The target is a DNA-binding protein from Dysosmobacter.

Target sequence: MSESRYYRDNLADILEFTEGRHLLSLEDVRRFTGIKKYSTLKNRFPFNGSKISAATLARSLSEVSK

Starting antibody Fv, numbered sequentially along each chain: VH: QVQLQESGPGLVKPSETLSLTCSVSGASVDDYFWIWIRQPAGKGLEWIGRFYSSGDIKYNPSLRSRVTMSVDTSKNQFSLKLTSVTAADTAVYYCARRDYTYLLGRYRMYWGQGTLVTVSS VL: DIQMTQSPATLSASVGDRVSITCRASQSIDIYVAWYQQKPGKAPKLLIYKASTLQSGVPSRFSGSGSGSEFTLTISSLQPDDFAIYYCQQRGVVPSTFGQGTKVEIK

Computed backbone of the complex, before any changes:
């Protein structure tokens, strides 16, 4: 399966939240997901330093859906 | 439980500064997107700008030279200033909160009741 | 800035009618459209976001569709409570912009 419907739905949610920004900080992901602890965010999502792309975040969220 | 209440003078003289405050209860102003929107009588809605963080504030370009938004975390307040007002700035002004929580699948918009500001000599 | 053009400006219909309101964007905004209902003296109420996602607590007779530059709000069976002004809003590009509004009058 190339792009799942969950990936596209997740990416659309992220980009509506960020008003079209494709690069998210830890704080952006905290506010978007509702996960409060930054250590949990770092463990759950593949940040590159303190940043994650919208596409990478959307894929990571879609893996949970599987 | 989240309540937003606009306050400020109802009448402002031309060329002066319109100042409004949105008092927030039930949530911190440090979270979410905080928005000012206005509506002239019998007309549509105009987005003025939104606050996300001290380093990420966006203004409508048509108002950018005259508009400032700020947050006072100690008072839990979100404020608007609009300078050099004219009759065209007469409108109902709304503050609003936009939030989304992915894990709960919930998108929400909270609006204040609105406050009329009239610009008249 | 992206212009959002609503049609019709005014819509008169009877209870039970299916009604549709169209909103066109001056350039593509993908699915980033919201729809609002506003009653006299009240703040707008969010009905739909992401073009077709119904807000929690909004009756299922409301639905949204569209992508790119043309979007539609549909009320499948108009009720007396639906007398209001409806606005579309694009959220894909800053500054966010609204349509001019559509007044729905119940005959």
């Amino acid at each position: 399966m190339s792009e799942s419907r969950y990936y596209r739905d997740n990416l659309a949610d992220i980009l509506e939240f960020t008003e079209g920004r494709h690069l998210l900080s830890l704080e952006d992901v905290r506010r978007f997901t509702g996960i409060k602890k930054y250590s949990t965010l770092k463990n759950r999502f593949p940040f590159n330093g303190s940043k994650i792309s919208a596409a990478t975040l959307a894929r990571s969220l879609s893996e949970v859906s599987k | 439980q989240v309540q937003l209440q606009e306050s400020g003078p109802g009448l402002v003289k031309p060329s002066e500064t319109l100042s409004l405050t949105c008092s927030v209860s039930g949530a911190s102003v440090d979270d979410y997107f905080w928005i000012w929107i206005r509506q002239p009588a019998g007309k549509g809605l105009e987005w003025i700008g939104r606050f996300y963080s001290s380093g990420d504030i966006k203004y409508n370009p048509s108002l950018r030279s005259r508009v400032t938004m700020s947050v006072d975390t100690s008072k839990n307040q979100f404020s608007l200033k609009l300078t050099s007002v004219t009759a065209a700035d007469t409108a109902v002004y709304y503050c609003a909160r936009r939030d989304y929580t992915y894990l709960l699948g919930r998108y929400r918009m909270y609006w204040g009741q609105g406050t009329l500001v009239t610009v008249s000599s | 800035d992206i212009q959002m053009t609503q049609s019709p400006a005014t819509l008169s219909a009877s209870v039970g009618d299916r009604v549709s309101i169209t909103c066109r964007a001056s350039q593509s905004i993908d699915i980033y459209v919201a729809w609002y209902q506003q009653k006299p003296g009240k703040a707008p109420k969010l009905l739909i976001y992401k073009a077709s996602t119904l807000q929690s607590g909004v009756p299922s007779r409301f639905s949204g569709s569209g992508s790119g530059s043309e979007f539609t709000l549909t009320i499948s069976s108009l009720q007396p409570d639906d007398f209001a002004i409806y606005y579309c809003q694009q959220r894909g590009v800053v500054p966010s912009t609204f349509g001019q509004g559509t007044k729905v009058e119940i005959k």

Every structure and outcome here reflects a computed view of the interface, with nothing measured in a lab.

## Light-chain Y32->F

The first variant makes light-chain Y32->F, at a CDR-L1 tyrosine resting against the target's helical A12, L15 and E16. It comes out ahead in the prediction and becomes the best design so far.

Phenylalanine keeps those contacts, suggesting that the ring matters here and the hydroxyl is dispensable. Nearby, heavy-chain Y107 gains a hydrogen bond to target E16.

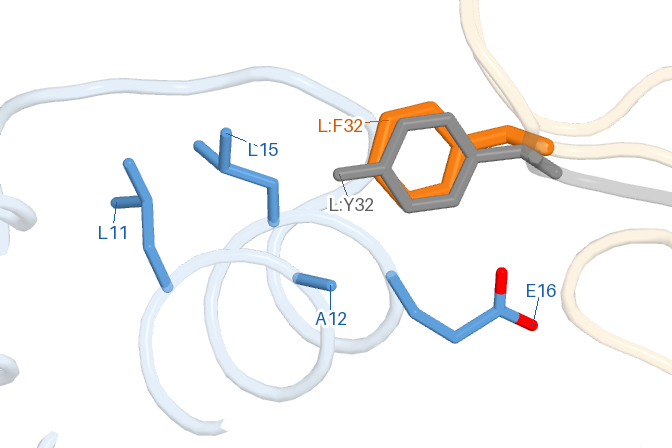
Light-chain Y32->F, with the old side chain in gray, the new one in orange, and target L11, A12, L15 and E16 in blue. Only one of the repeated predictions is pictured each time, with dashes for its possible hydrogen bonds; the discussion ignores those that don't recur across predictions.

## Light-chain R91->Q and V94->I

In CDR-L3, R91->Q replaces an arginine salt-bridged to target E16, while V94->I enlarges a valine touching target E19. The pair falls far behind and is dropped.

The model cannot place this antibody on the target with confidence. Losing the positive charge is a plausible cause, though neither mutation is tested alone.

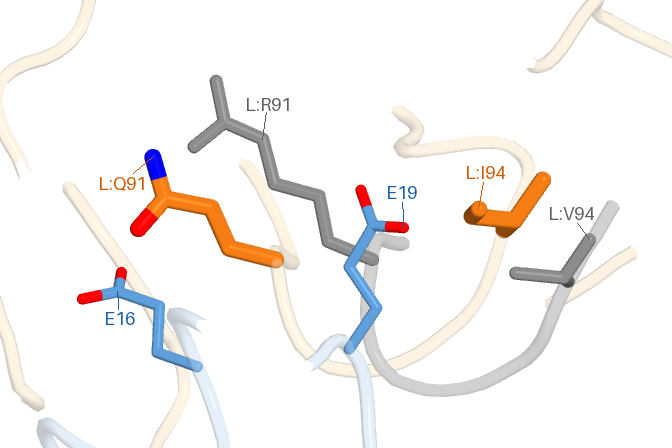
Light-chain R91->Q and V94->I with target E16 and E19.

## Heavy-chain Y52->H

Heavy-chain Y52, in CDR-H2, hydrogen-bonds to target D28 and lies against target R31, which also bonds to its backbone. With Y52->H, the prediction puts the variant far behind.

No reliable binding arrangement emerges. Histidine is shorter than tyrosine and may be unable to reach D28 while covering R31.

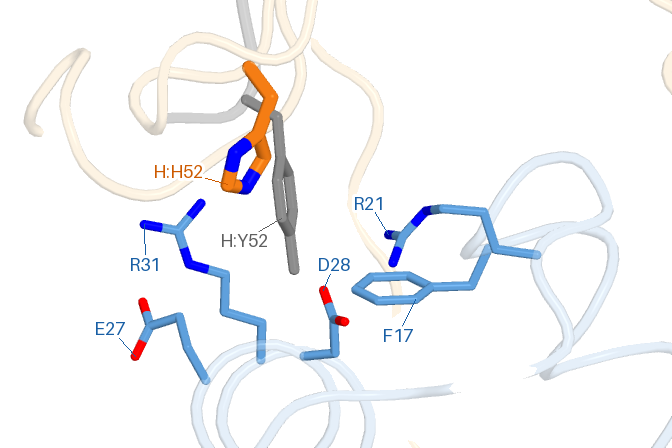
Heavy-chain Y52->H with target F17, D28 and R31.

## Heavy-chain Y102->R

Y102->R replaces a CDR-H3 ring that touches target N10, F32 and L61 and hydrogen-bonds to N10. This variant comes out behind, so tyrosine stays.

Arginine preserves the bond to N10, along with packing and a backbone bond to F32, but loses the packing against N10 and L61. A flexible, charged side chain probably suits this partly hydrophobic patch less well.

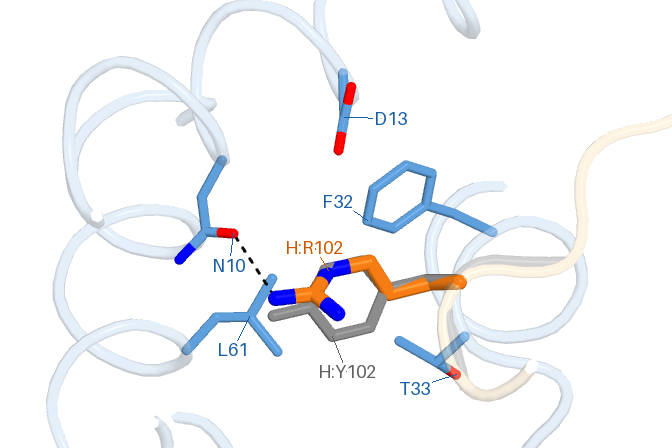
Heavy-chain Y102->R with target N10, F32, T33 and L61.

## Heavy-chain Y107->F

Also in CDR-H3, Y107->F removes the hydroxyl that bonds to target E16. The variant moves ahead in the prediction, and the mutation carries forward.

The ring now lies against target D13, E16 and F17. Heavy-chain Y102 loses its bond to target N10 and gains contact with T33. Ring packing at position 107 seems to be worth more than the hydrogen bond it replaces.

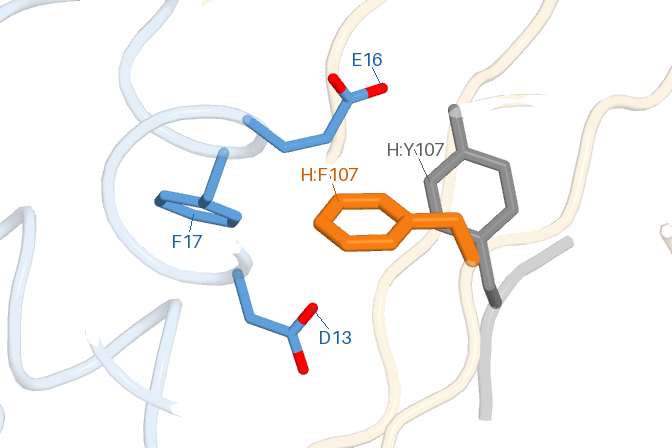
Heavy-chain Y107->F with target D13, E16 and F17.

## Heavy-chain R50->D and light-chain K50->N

Heavy-chain R50->D reverses a charge paired with target E19, and light-chain K50->N neutralizes one paired with target D13. Together they land far behind the best design so far.

The model finds no convincing placement. Stripping positive charge from a binder facing acidic residues is the likely problem, but the two effects cannot be separated.

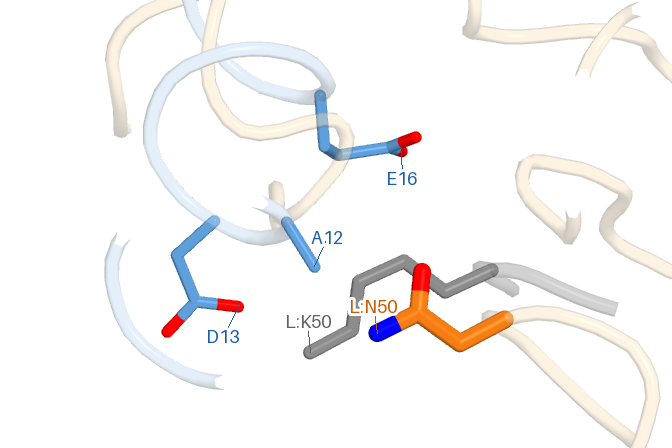
Light-chain K50->N, overlaid on the earlier design's pose, with target A12, D13 and E16.

## Light-chain S96->W

S96->W puts a bulky ring at a CDR-L3 position with no consistent target contact. It comes out behind and is set aside.

Tryptophan only grazes target E19. Some contacts appear elsewhere, but heavy-chain F33 and Y52 lose their packing against target E19 and F17, respectively. The extra bulk may unsettle neighboring loops.

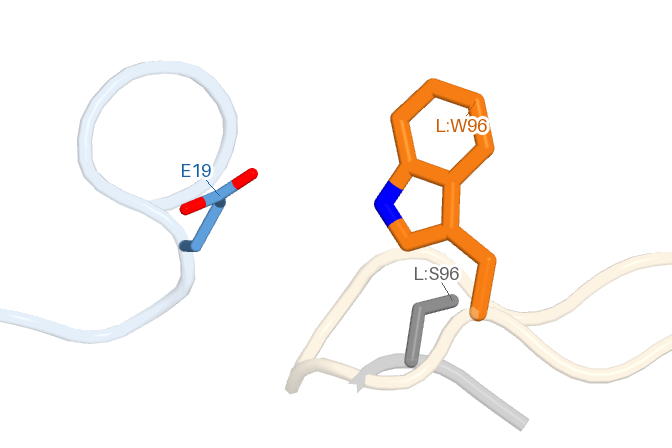
Light-chain S96->W with target E19.

## Heavy-chain F33->Y and G105->H

F33->Y adds a hydroxyl to a CDR-H1 ring touching target F17 and E19. G105->H replaces a CDR-H3 glycine that brushes target D13. The prediction places this pair ahead, making it the best design so far.

Y33 keeps its packing and bonds to the backbone of target F17, while H105 only skims target N10 and D13. Neighboring heavy-chain Y32 now engages target F17 and R31. The new CDR-H1 contacts could explain the gain, though neither mutation can be credited alone.

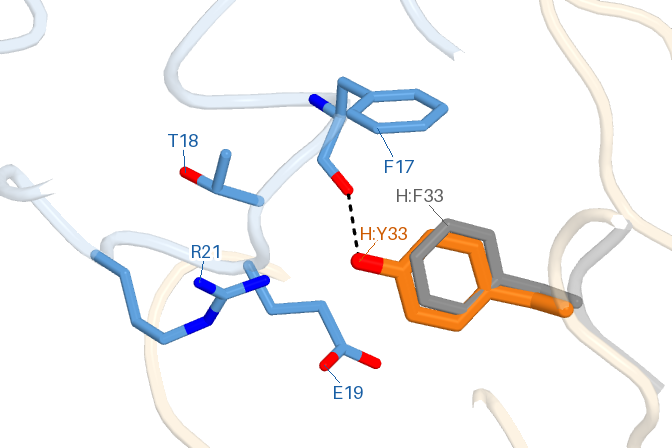
Heavy-chain F33->Y with target F17, T18, E19 and R21.

## Heavy-chain F107->Y

F107->Y restores the hydroxyl on the ring lying against target D13, E16 and F17. The reversal comes out behind, and phenylalanine stays.

Tyrosine bonds to the target backbone at D13 and F17 but loses packing against D13. This again suggests that the site prefers a plain ring, even when hydrogen bonds are available.

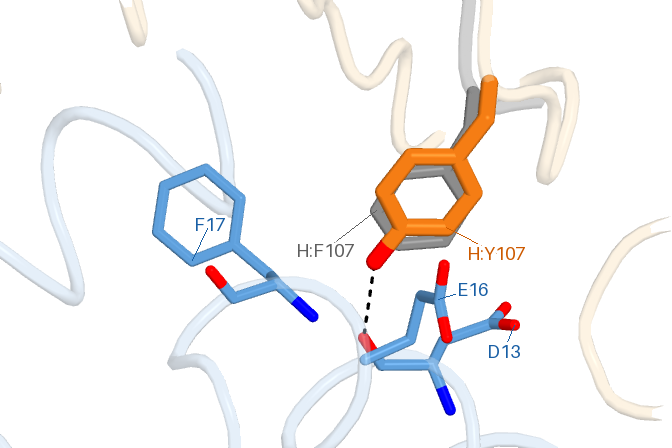
Heavy-chain F107->Y with target D13, E16 and F17.

## Light-chain F32->I and R91->Q

F32->I removes the ring covering target A12, L15 and E16, and R91->Q removes the charge paired with E16. The result trails far behind in the prediction.

Isoleucine no longer reaches A12, and glutamine offers E16 a neutral hydrogen bond. Either loss could matter, and a new salt bridge from heavy-chain R98 to target E19 does not make up the difference.

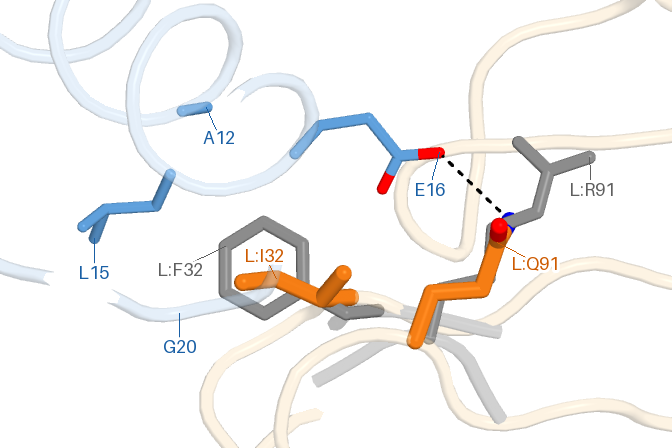
Light-chain F32->I and R91->Q with target A12, L15 and E16.

## Light-chain K50->R

In CDR-L2, K50 forms a salt bridge with target D13 and touches A12 and E16. K50->R keeps the charge and changes its shape. The variant finishes behind.

Arginine retains all those interactions and adds packing against D13, so the contacts do not explain the result.

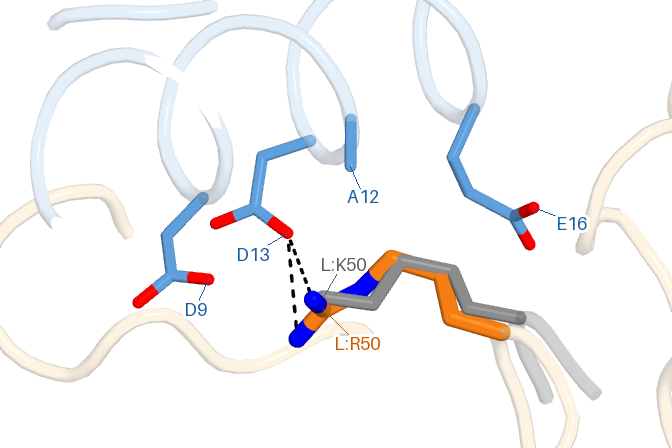
Light-chain K50->R with target D9, A12, D13 and E16.

## Light-chain V94->Y

V94->Y swaps the small side chain beside target E19 for a large aromatic one. It falls behind the best design so far.

Tyrosine finds no stable contact, perhaps because it does not fit where valine sat. The heavy chain's contacts shift too: its D31 loses a salt bridge to target R30, and its R50 sits near the like-charged target R21.

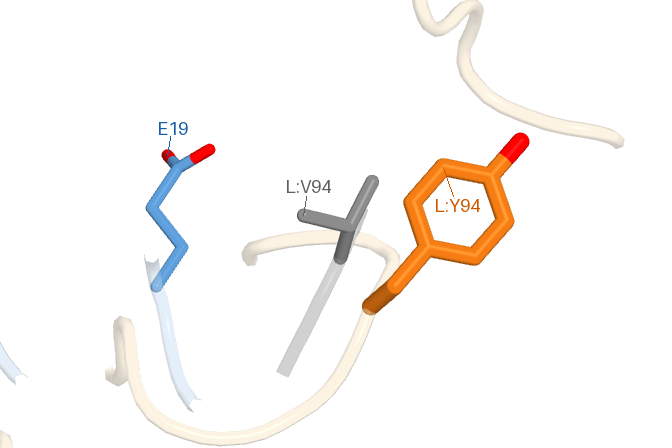
Light-chain V94->Y with target E19.

## Light-chain F32->S

F32->S trades the ring against target A12, L15 and E16 for a small polar group. This one comes out far behind.

Serine makes only glancing contact with E16, and heavy-chain Y32 loses its hold on target F17 and R31. This helix surface appears to need a broad side chain across it.

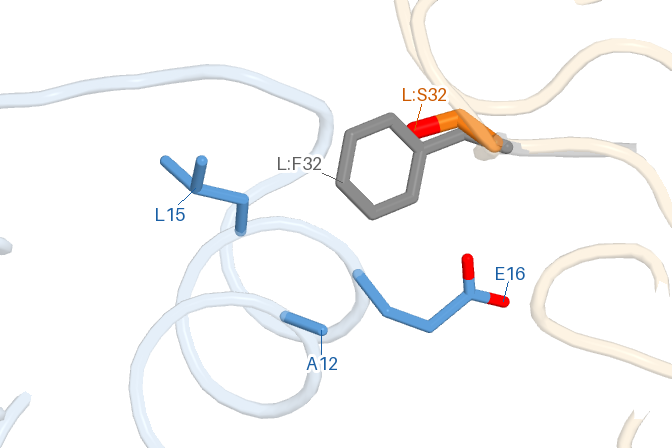
Light-chain F32->S with target A12, L15 and E16.

## Heavy-chain Y52->D and F107->Y

Y52->D replaces the ring that touches target F17 and R31 and bonds to D28. F107->Y adds a hydroxyl beside target D13, E16 and F17. The prediction leaves the combination far behind.

Aspartate forms a salt bridge with R31 but gives up F17 and D28, while Y107 keeps its packing and bonds to the target backbone. Since F107->Y alone costs less, Y52->D probably adds to the damage.

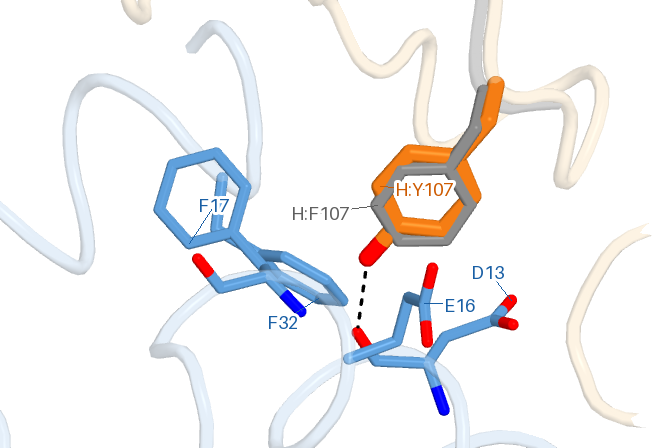
Heavy-chain F107->Y with target D13, E16, F17 and F32.

## Heavy-chain Y52->R

Y52->R places a positive charge where tyrosine meets target F17, D28 and R31. It ends up far behind.

Arginine pairs with D28, but loses the contacts with F17 and R31 and approaches the positive target R21. A salt bridge of either polarity seems a poor substitute for tyrosine's mix of packing and hydrogen bonding.

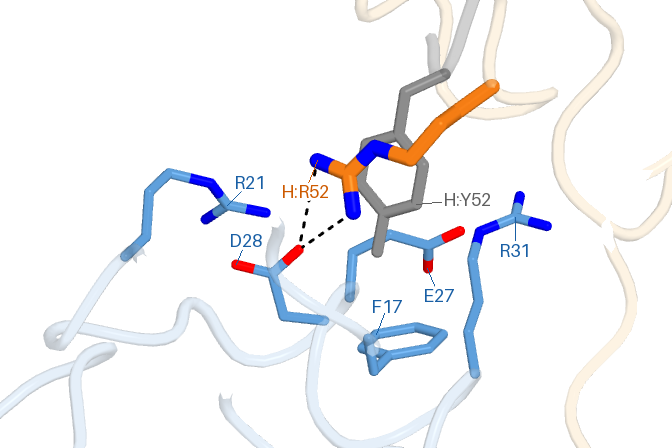
Heavy-chain Y52->R with target F17, R21, D28 and R31.

## What the predictions favor

The best design overall carries light-chain Y32->F and heavy-chain F33->Y, G105->H and Y107->F. It comes out far ahead of the start, with a confidently predicted interface.

Final sequence: VH: QVQLQESGPGLVKPSETLSLTCSVSGASVDDYYWIWIRQPAGKGLEWIGRFYSSGDIKYNPSLRSRVTMSVDTSKNQFSLKLTSVTAADTAVYYCARRDYTYLLHRFRMYWGQGTLVTVSS VL: DIQMTQSPATLSASVGDRVSITCRASQSIDIFVAWYQQKPGKAPKLLIYKASTLQSGVPSRFSGSGSGSEFTLTISSLQPDDFAIYYCQQRGVVPSTFGQGTKVEIK

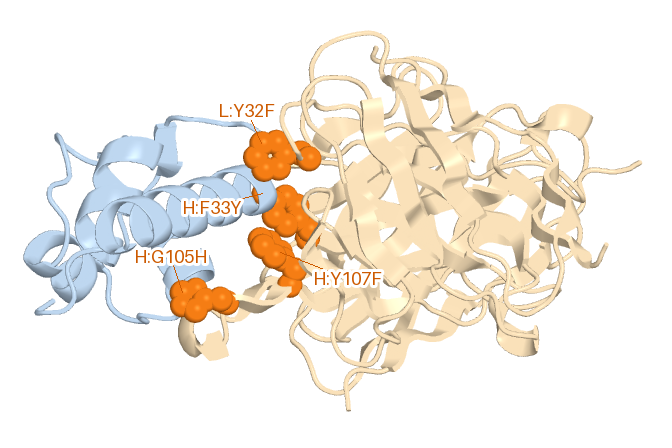
The final complex, with the target in pale blue, the binder in pale orange and the mutated side chains as orange spheres.

The predictions favor aromatic rings matched to their surroundings. Phenylalanine does best at light-chain 32, over target A12, L15 and E16, and at heavy-chain 107, against target D13, E16 and F17. Tyrosine is preferred at heavy-chain 52, beside target D28 and R31, and at heavy-chain 102, beside target F32 and L61. Heavy-chain Y33 and H105 are favored as a pair.

They also favor keeping positive charges opposite the target's acidic D13, E16 and E19, supplied by light-chain K50, light-chain R91 and heavy-chain R50, although the evidence on removing those charges comes from paired mutations. The changes to avoid are losing those charges, swapping light-chain K50 for arginine, putting large rings at light-chain 94 or 96, and trading a well-seated ring for a small or charged side chain.